Designing a minibinder for a pyridoxamine 5'-phosphate oxidase domain protein

The target is a pyridoxamine 5'-phosphate oxidase N-terminal domain-containing protein from the Microgenomates group, possibly just one domain of it. Its site is a mostly helical surface with adjoining loops, met by a 79-residue minibinder.

Target sequence: MDLKKLIKDYLKETNLMQIATAKGNKPWIASVWFAYDSAFNLYFISRFNRRHSLEIAKNPHVAGAIVKPHKTLGDKTRGLQFEGECHEVKGVELVKAFAIFAKRFPTVTKFILSPKDIVEGVTDHHFYKVVPSQIVLFDEVNFPDQSRRELNL

Starting binder: GRRVETIIAYADRVLERRKDTLSAEEREFVESAAKVMRRLLRTYGDGVSVDDVIDTFLRTVLEVDDDADRDEFRALFER

Co-folded model of the target and the binder:
């Protein structure tokens, strides 16, 4: 089994992630809708004045998790963990970030961002990009004996 | 700039050719996303590479997967 393929399959199956930020030694966590690209970068939208956004602005080091619901303890589980750096997307990179996010969530221009709001800068919703340094796949379905697999990037 | 307007003009032609193959709901989302992309390209597009435009505007926003359209678009940029 190709580890990169299994990770991409899991990213395709999921739509929310938990992203952890920190101020000094004090952690924080937020739930965000995410999109991804072929290099495993993760993209999300948040208001710039939320706690996790403010913490990212001062400290780009993040971790996170993506886990689908399971019915009960004992189910074979799959999930992702990651660490990396997160930065607000600015300038020309907004073209790619918007395209990637809108492909996964075509309703974004209806519920979150209008074309006017993005370009005229009248929205407090900003794009963020996580560049992971490590992704860990936990996969009891495909690897029942050694379920934890690491991808270093 | 002129390069950005060339990009937008090409993409608008592609969208026009494709809109009759889309459902009403698909058309609404594609046209809304294209409107955002046009404004982003007019604002920031002088720094966008040809490959990024193909991957973002043509393939992602306009949902054009045909390699012939990619090659045609690249040829316009090399003139």
């Amino acid at each position: 089994m190709d580890l990169k393929k299994l990770i991409k399959d899991y990213l395709k199956e999921t739509n929310l992630m938990q992203i952890a930020t920190a101020k000094g030694n004090k952690p924080w966590i937020a739930s965000v809708w995410f999109a991804y690209d072929s290099a495993f970068n993760l993209y999300f939208i948040s208001r710039f004045n939320r706690r996790h956004s403010l913490e990212i602005a001062k400290n780009p080091h993040v971790a996170g998790a993506i886990v689908k619901p399971h019915k009960t303890l004992g189910d074979k589980t799959r999930g992702l963990q990651f660490e990396g750096e997160c930065h607000e997307v600015k300038g020309v990179e907004l073209v790619k970030a918007f395209a990637i996010f809108a492909k996964r969530f075509p309703t974004v221009t209806k519920f979150i961002l209008s074309p006017k709001d993005i370009v005229e800068g009248v929205t407090d919703h900003h794009f963020y990009k996580v560049v992971p340094s490590q992704i860990v796949l936990f996969d009891e379905v495909n690897f029942p004996d050694q379920s934890r697999r690491e991808l270093n990037l | 700039g002129r390069r950005v307007e060339t990009i937008i003009a090409y993409a608008d032609r592609v969208l026009e050719r494709r809109k009759d193959t889309l459902s009403a709901e698909e058309r609404e989302f594609v046209e809304s996303a294209a409107k955002v992309m046009r404004r982003l390209l007019r604002t920031y597009g002088d720094g966008v590479s040809v490959d990024d435009v193909i991957d973002t505007f043509l393939r992602t926003v306009l949902e054009v997967d045909d390699d012939a359209d990619r090659d045609e678009f690249r040829a316009l940029f090399e003139r």

All structures and binding effects here come from computation rather than experiment. Each round changes the incumbent, the best binder so far.

1. What do K35Y, V36W and Y44N do in helix 2? Result: The variant ranks lower than the start. Binder V36 had rested on target F98 and P115, and Y44 on G91, V92 and L94, while K35 only grazed P115. The variant cannot be placed reliably, and no single change can be blamed.

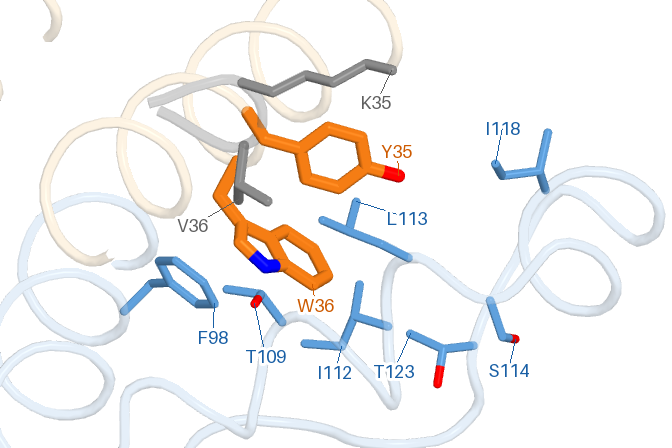
V36W and K35Y near target F98, T109 and I118, with old side chains gray, new ones orange and target residues blue. Throughout, dashed lines are the polar contacts of just the one model drawn; the description keeps to bonds found in a majority of the models.

2. How does the charge reversal R39E fare in helix 2? Result: It is predicted to impair binding. The arginine lay against target P115 and V119 and formed a salt bridge with E120. The new arrangement is uncertain, but in this design glutamate may replace attraction with repulsion.

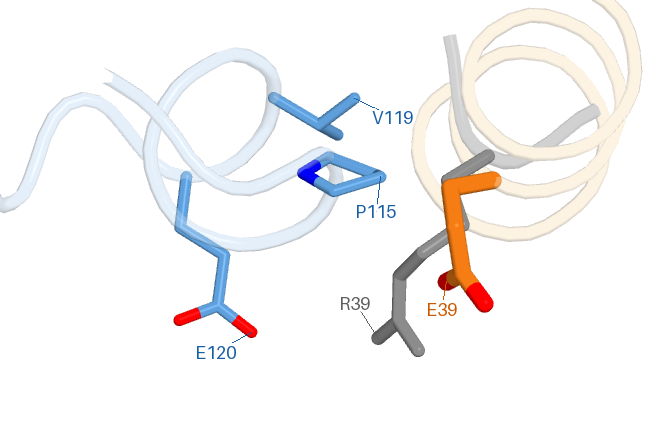
R39E beside target P115, V119 and E120.

3. What follows from R39F, L40F and Y44F? Result: The set is predicted to destabilize the complex. Binder L40 had nestled among target L94, V95, F98 and V119. No dependable pose emerges; a rigid ring might crowd that patch, though the arginine's charge and the tyrosine's hydroxyl also disappear.

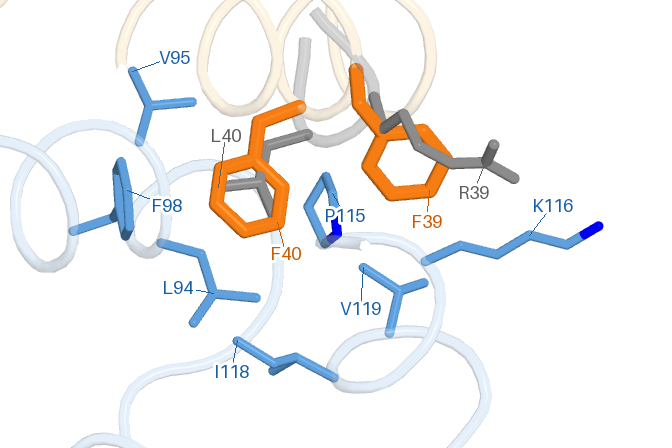
L40F and R39F with target L94, V95, F98, P115 and V119.

4. What about T43I in helix 2 with D52L and V61I in helix 3? Result: This design ranks higher and becomes the incumbent. Binder D52 had no lasting contact, whereas L52 meets target V95 and K96. Binder I61 stays on target A99, I43 has no steady partner, and R39 loses its bridge to E120. Added nonpolar contact at 52 plausibly helps, but is not tested alone.

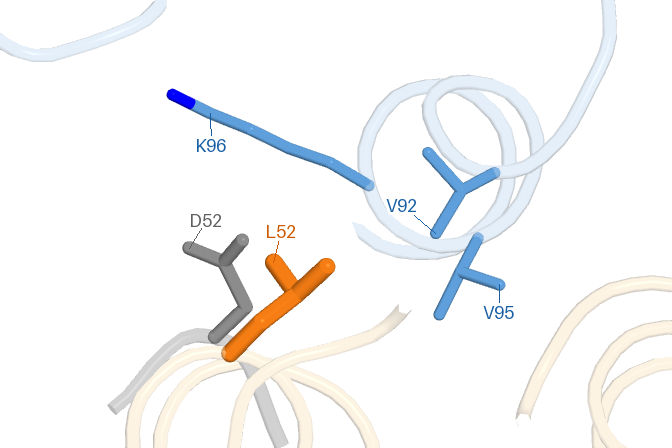
D52L with target V92, V95 and K96.

5. How does the loop change G47A compare? Result: It is predicted to improve binding and is kept. Glycine only brushed target V92, while alanine sits against it. The added methyl group probably covers nonpolar surface and may also restrain the loop.

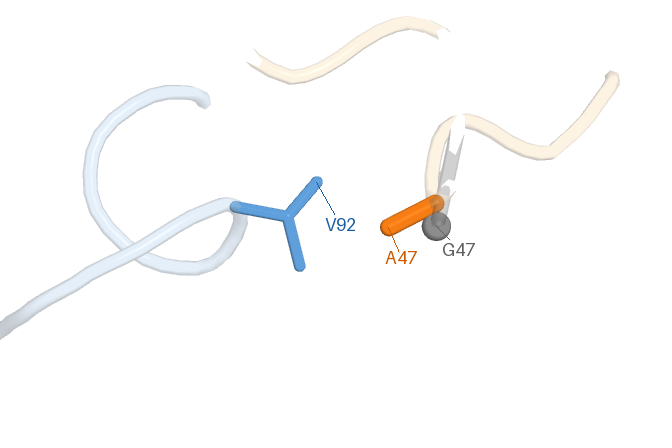
G47A beside target V92.

6. What happens with S32P and L40I in helix 2? Result: The pair ranks far lower. Binder P32 keeps little of serine's contact with target T109. I40 retains target L94, V95 and F98 and adds I118 and V119, but binder M37 leaves F98 and A47 leaves V92. Proline, lacking a backbone hydrogen-bond donor, may distort the helix, although isoleucine could contribute.

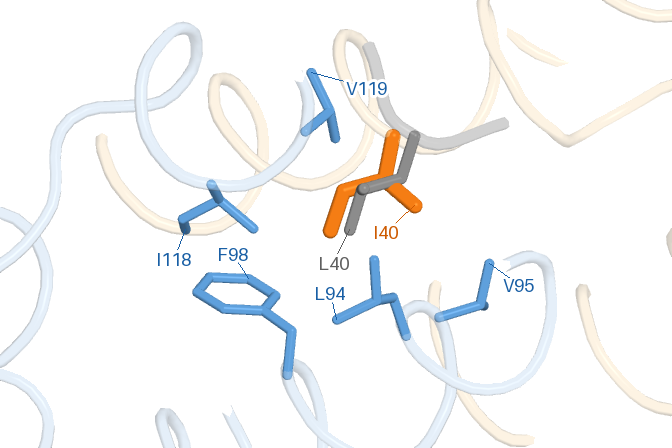
L40I among target L94, V95, F98, I118 and V119.

7. What is the effect of A33E in helix 2? Result: It is predicted to destabilize the complex greatly. Alanine lay against target F98, and the variant finds no convincing pose. A long, charged side chain probably suits this close, nonpolar contact poorly.

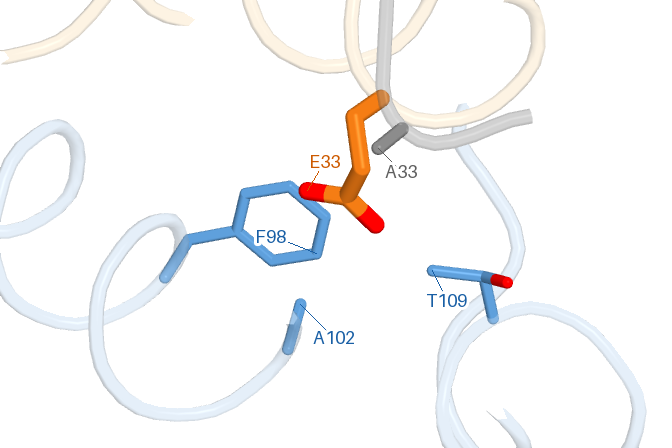
A33E in an overlay with target F98, A102 and T109.

8. Does E28Q in helix 2 matter? Result: It is predicted to impair binding severely. Glutamate formed a salt bridge with target K110, while glutamine holds no steady contact. Since the two are similar in size, the missing charge is the likely cause.

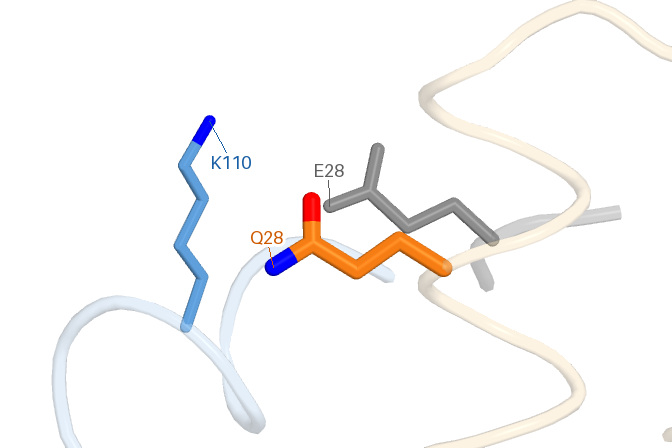
E28Q with target K110.

9. How do S32A and R39E fare together? Result: They are predicted to stabilize the complex, and both carry forward. Binder S32 rested on target T109; A32 only skims T109 and P115. Position 39 touches target V119 before and after. These contacts do not explain the gain. Alanine may favor the helix, and unlike in round 2, there is no bridge to target E120 left to lose.

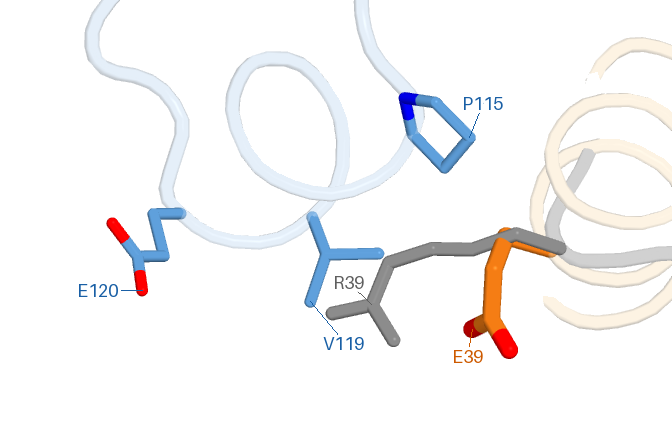
R39E near target P115, V119 and E120.

10. What do V36A and A47S bring? Result: The design ranks far below the incumbent. Binder A36 keeps target F98 and P115 but no longer reaches I118, and S47 lets go of V92. The binder shifts, drawing its M37 and L40 off target F98. Lost nonpolar contact at either changed position may be responsible.

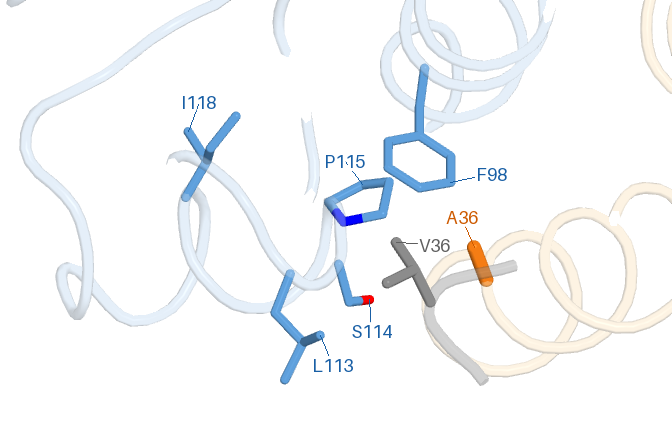
V36A with target F98, P115 and I118.

11. What comes of E28R and Y44R with the loop change E63P? Result: Together they are predicted to impair binding sharply. Binder E28 and E63 had paired with target K110 and K103, while Y44 covered G91, V92 and L94. The new pose is unresolved, but removing both acids and putting charge on a nonpolar patch could each hurt.

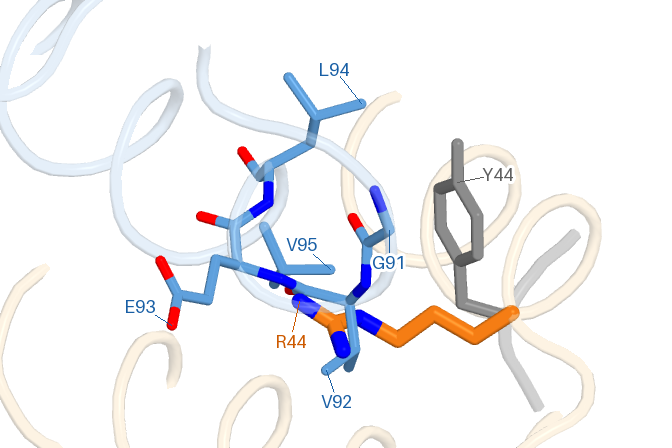
Y44R in an overlay with target G91, V92 and L94.

12. Where do E28D, A33Q and V36L leave the design? Result: It ranks much lower, with no trustworthy placement. The shorter acid might miss target K110, while larger residues at binder 33 and 36 might crowd target F98, which both had touched. The effects cannot be separated.

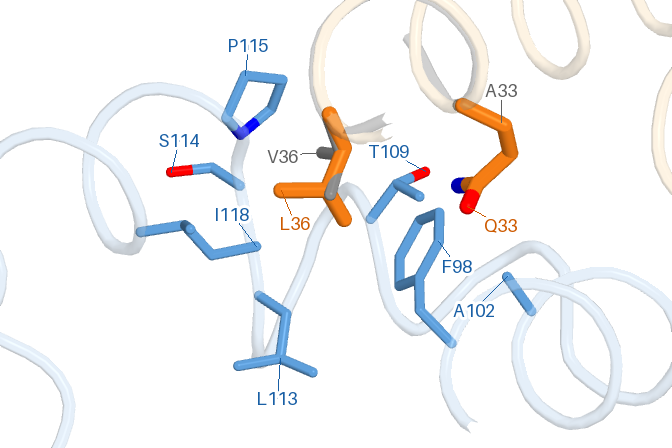
V36L and A33Q in an overlay with target F98, A102, P115 and I118.

13. What does Y44L do alone? Result: It is predicted to destabilize the complex. Tyrosine spanned target G91, V92 and L94, but leucine reaches only G91, and neighboring contacts rearrange. The broad ring seems to cover this edge of the site better than a shorter, branched chain.

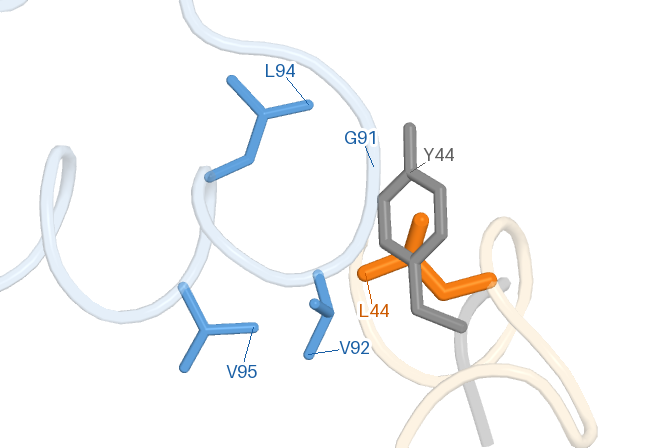
Y44L with target G91, V92, L94 and V95.

14. How does T60W fare in helix 3? Result: The variant ranks far lower. Threonine fitted against target A99 and K103. No reliable pose is found with tryptophan, whose bulk may hold the facing helices apart.

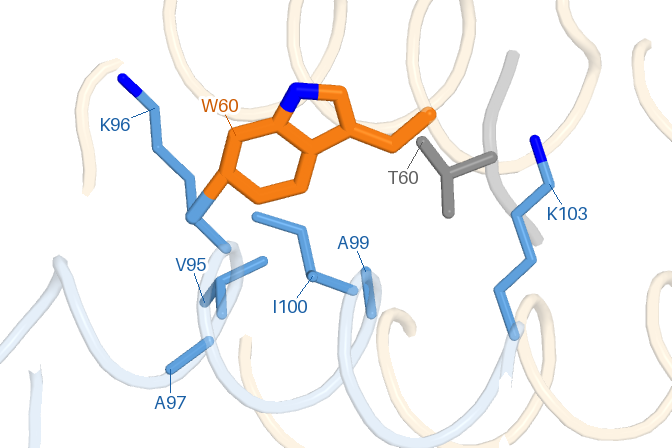
T60W near target A99, I100 and K103.

15. What follows from F29G in helix 2? Result: It is predicted to improve binding greatly and joins the incumbent. Phenylalanine leaned on target A102, K103 and P106, which glycine scarcely meets. Binder E28 and A32 now reach target P106, and A33 reaches A99, although M37 and L41 lose packing. Removing the ring may let the helix settle closer, outweighing glycine's usual cost to helix stability.

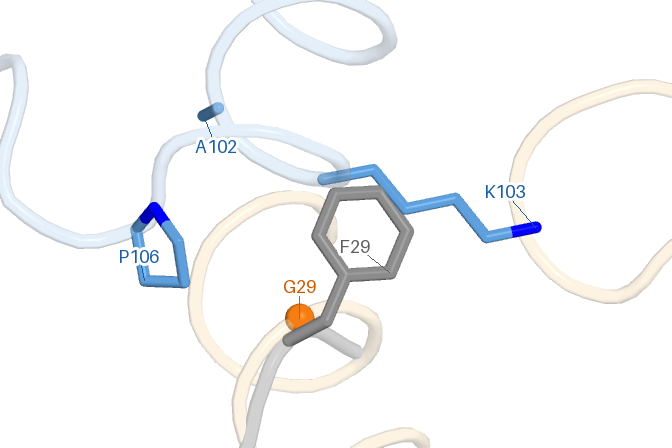
F29G in an overlay with target A102, K103 and P106.

16. What about M37A in helix 2, D65E in a loop and D71A in helix 4? Result: The combination ranks lower. Binder M37 only grazed target V95, and A37 grazes V95 and A99. Positions 65 and 71 have no steady target contact either way, so the interface offers no clear explanation.

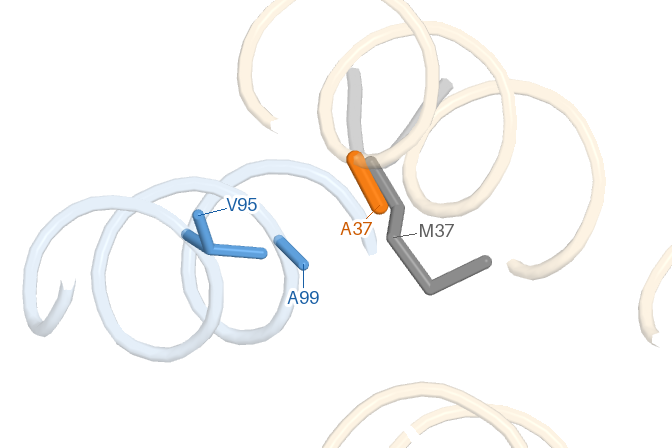
M37A with target V95 and A99.

17. What is the effect of A33R, E39D and L41K in helix 2? Result: They are predicted to destabilize the complex markedly, and the pose becomes uncertain. Binder A33 had sat against target A99 and K103, E39 against P115, and L41 lightly against V95. Crowding at 33 would agree with rounds 7 and 12, though the other changes may share the blame.

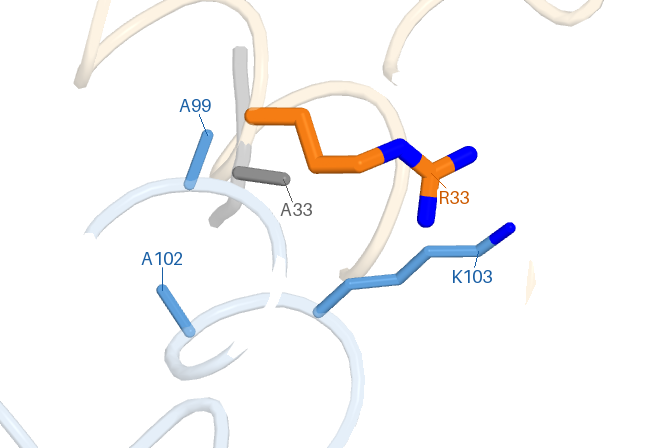
A33R in an overlay with target A99, A102 and K103.

18. How do Y44L and T60D compare with the incumbent? Result: The pair is predicted to impair binding. Binder L44 keeps target V119 but loses V92, V95 and tyrosine's hydrogen bond to the G91 backbone. Binder D60 retains target I100 and K103, adds hydrogen bonds to S38 and bridges to K96, while binder D55 loses its own K96 bridge. The new polar contacts apparently fail to offset the losses.

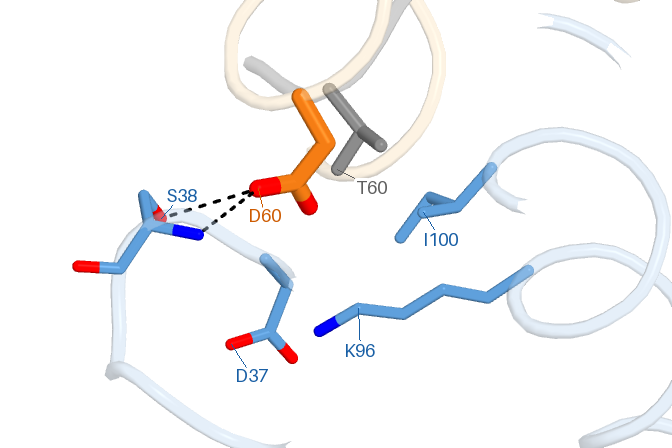
T60D with target D37, S38, K96 and I100.

The best design comes from round 15 and ranks far above the start. It carries F29G, S32A, R39E, T43I, G47A, D52L and V61I.

Final binder: GRRVETIIAYADRVLERRKDTLSAEEREGVEAAAKVMRELLRIYGDAVSVDLVIDTFLRTILEVDDDADRDEFRALFER

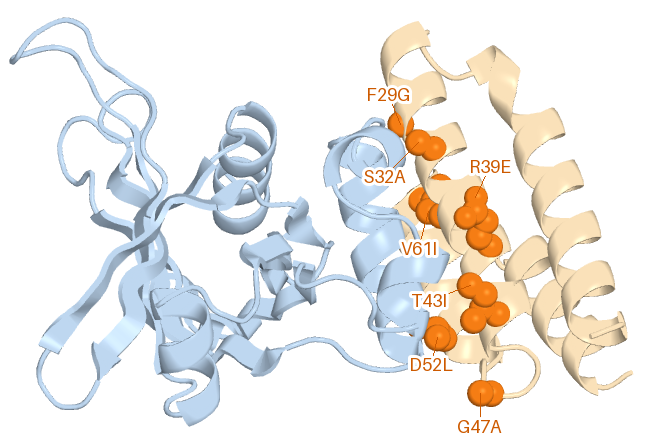
The final complex, with the target pale blue, the binder pale orange and side chains that differ from the start as orange spheres.

The predictions favor a close-fitting nonpolar face over target V92, V95, F98, A99, P115 and V119. On the binder, that means valine at 36, leucine at 40 and tyrosine at 44, supported by L52, I43 and I61. Small residues are preferred where the chains approach: glycine at 29, alanine at 33 and 47, probably alanine at 32, and compact threonine at 60.

Acids suit the rim, where binder D55 and E63 pair with target K96 and K103. Glutamate is also favored at binder 28, although in the final model it rests on target P106 instead of pairing with K110. The predictions argue against bulk at binder 29, 33 or 60 and against replacing Y44. Less certainly, they disfavor proline at 32 or resizing V36.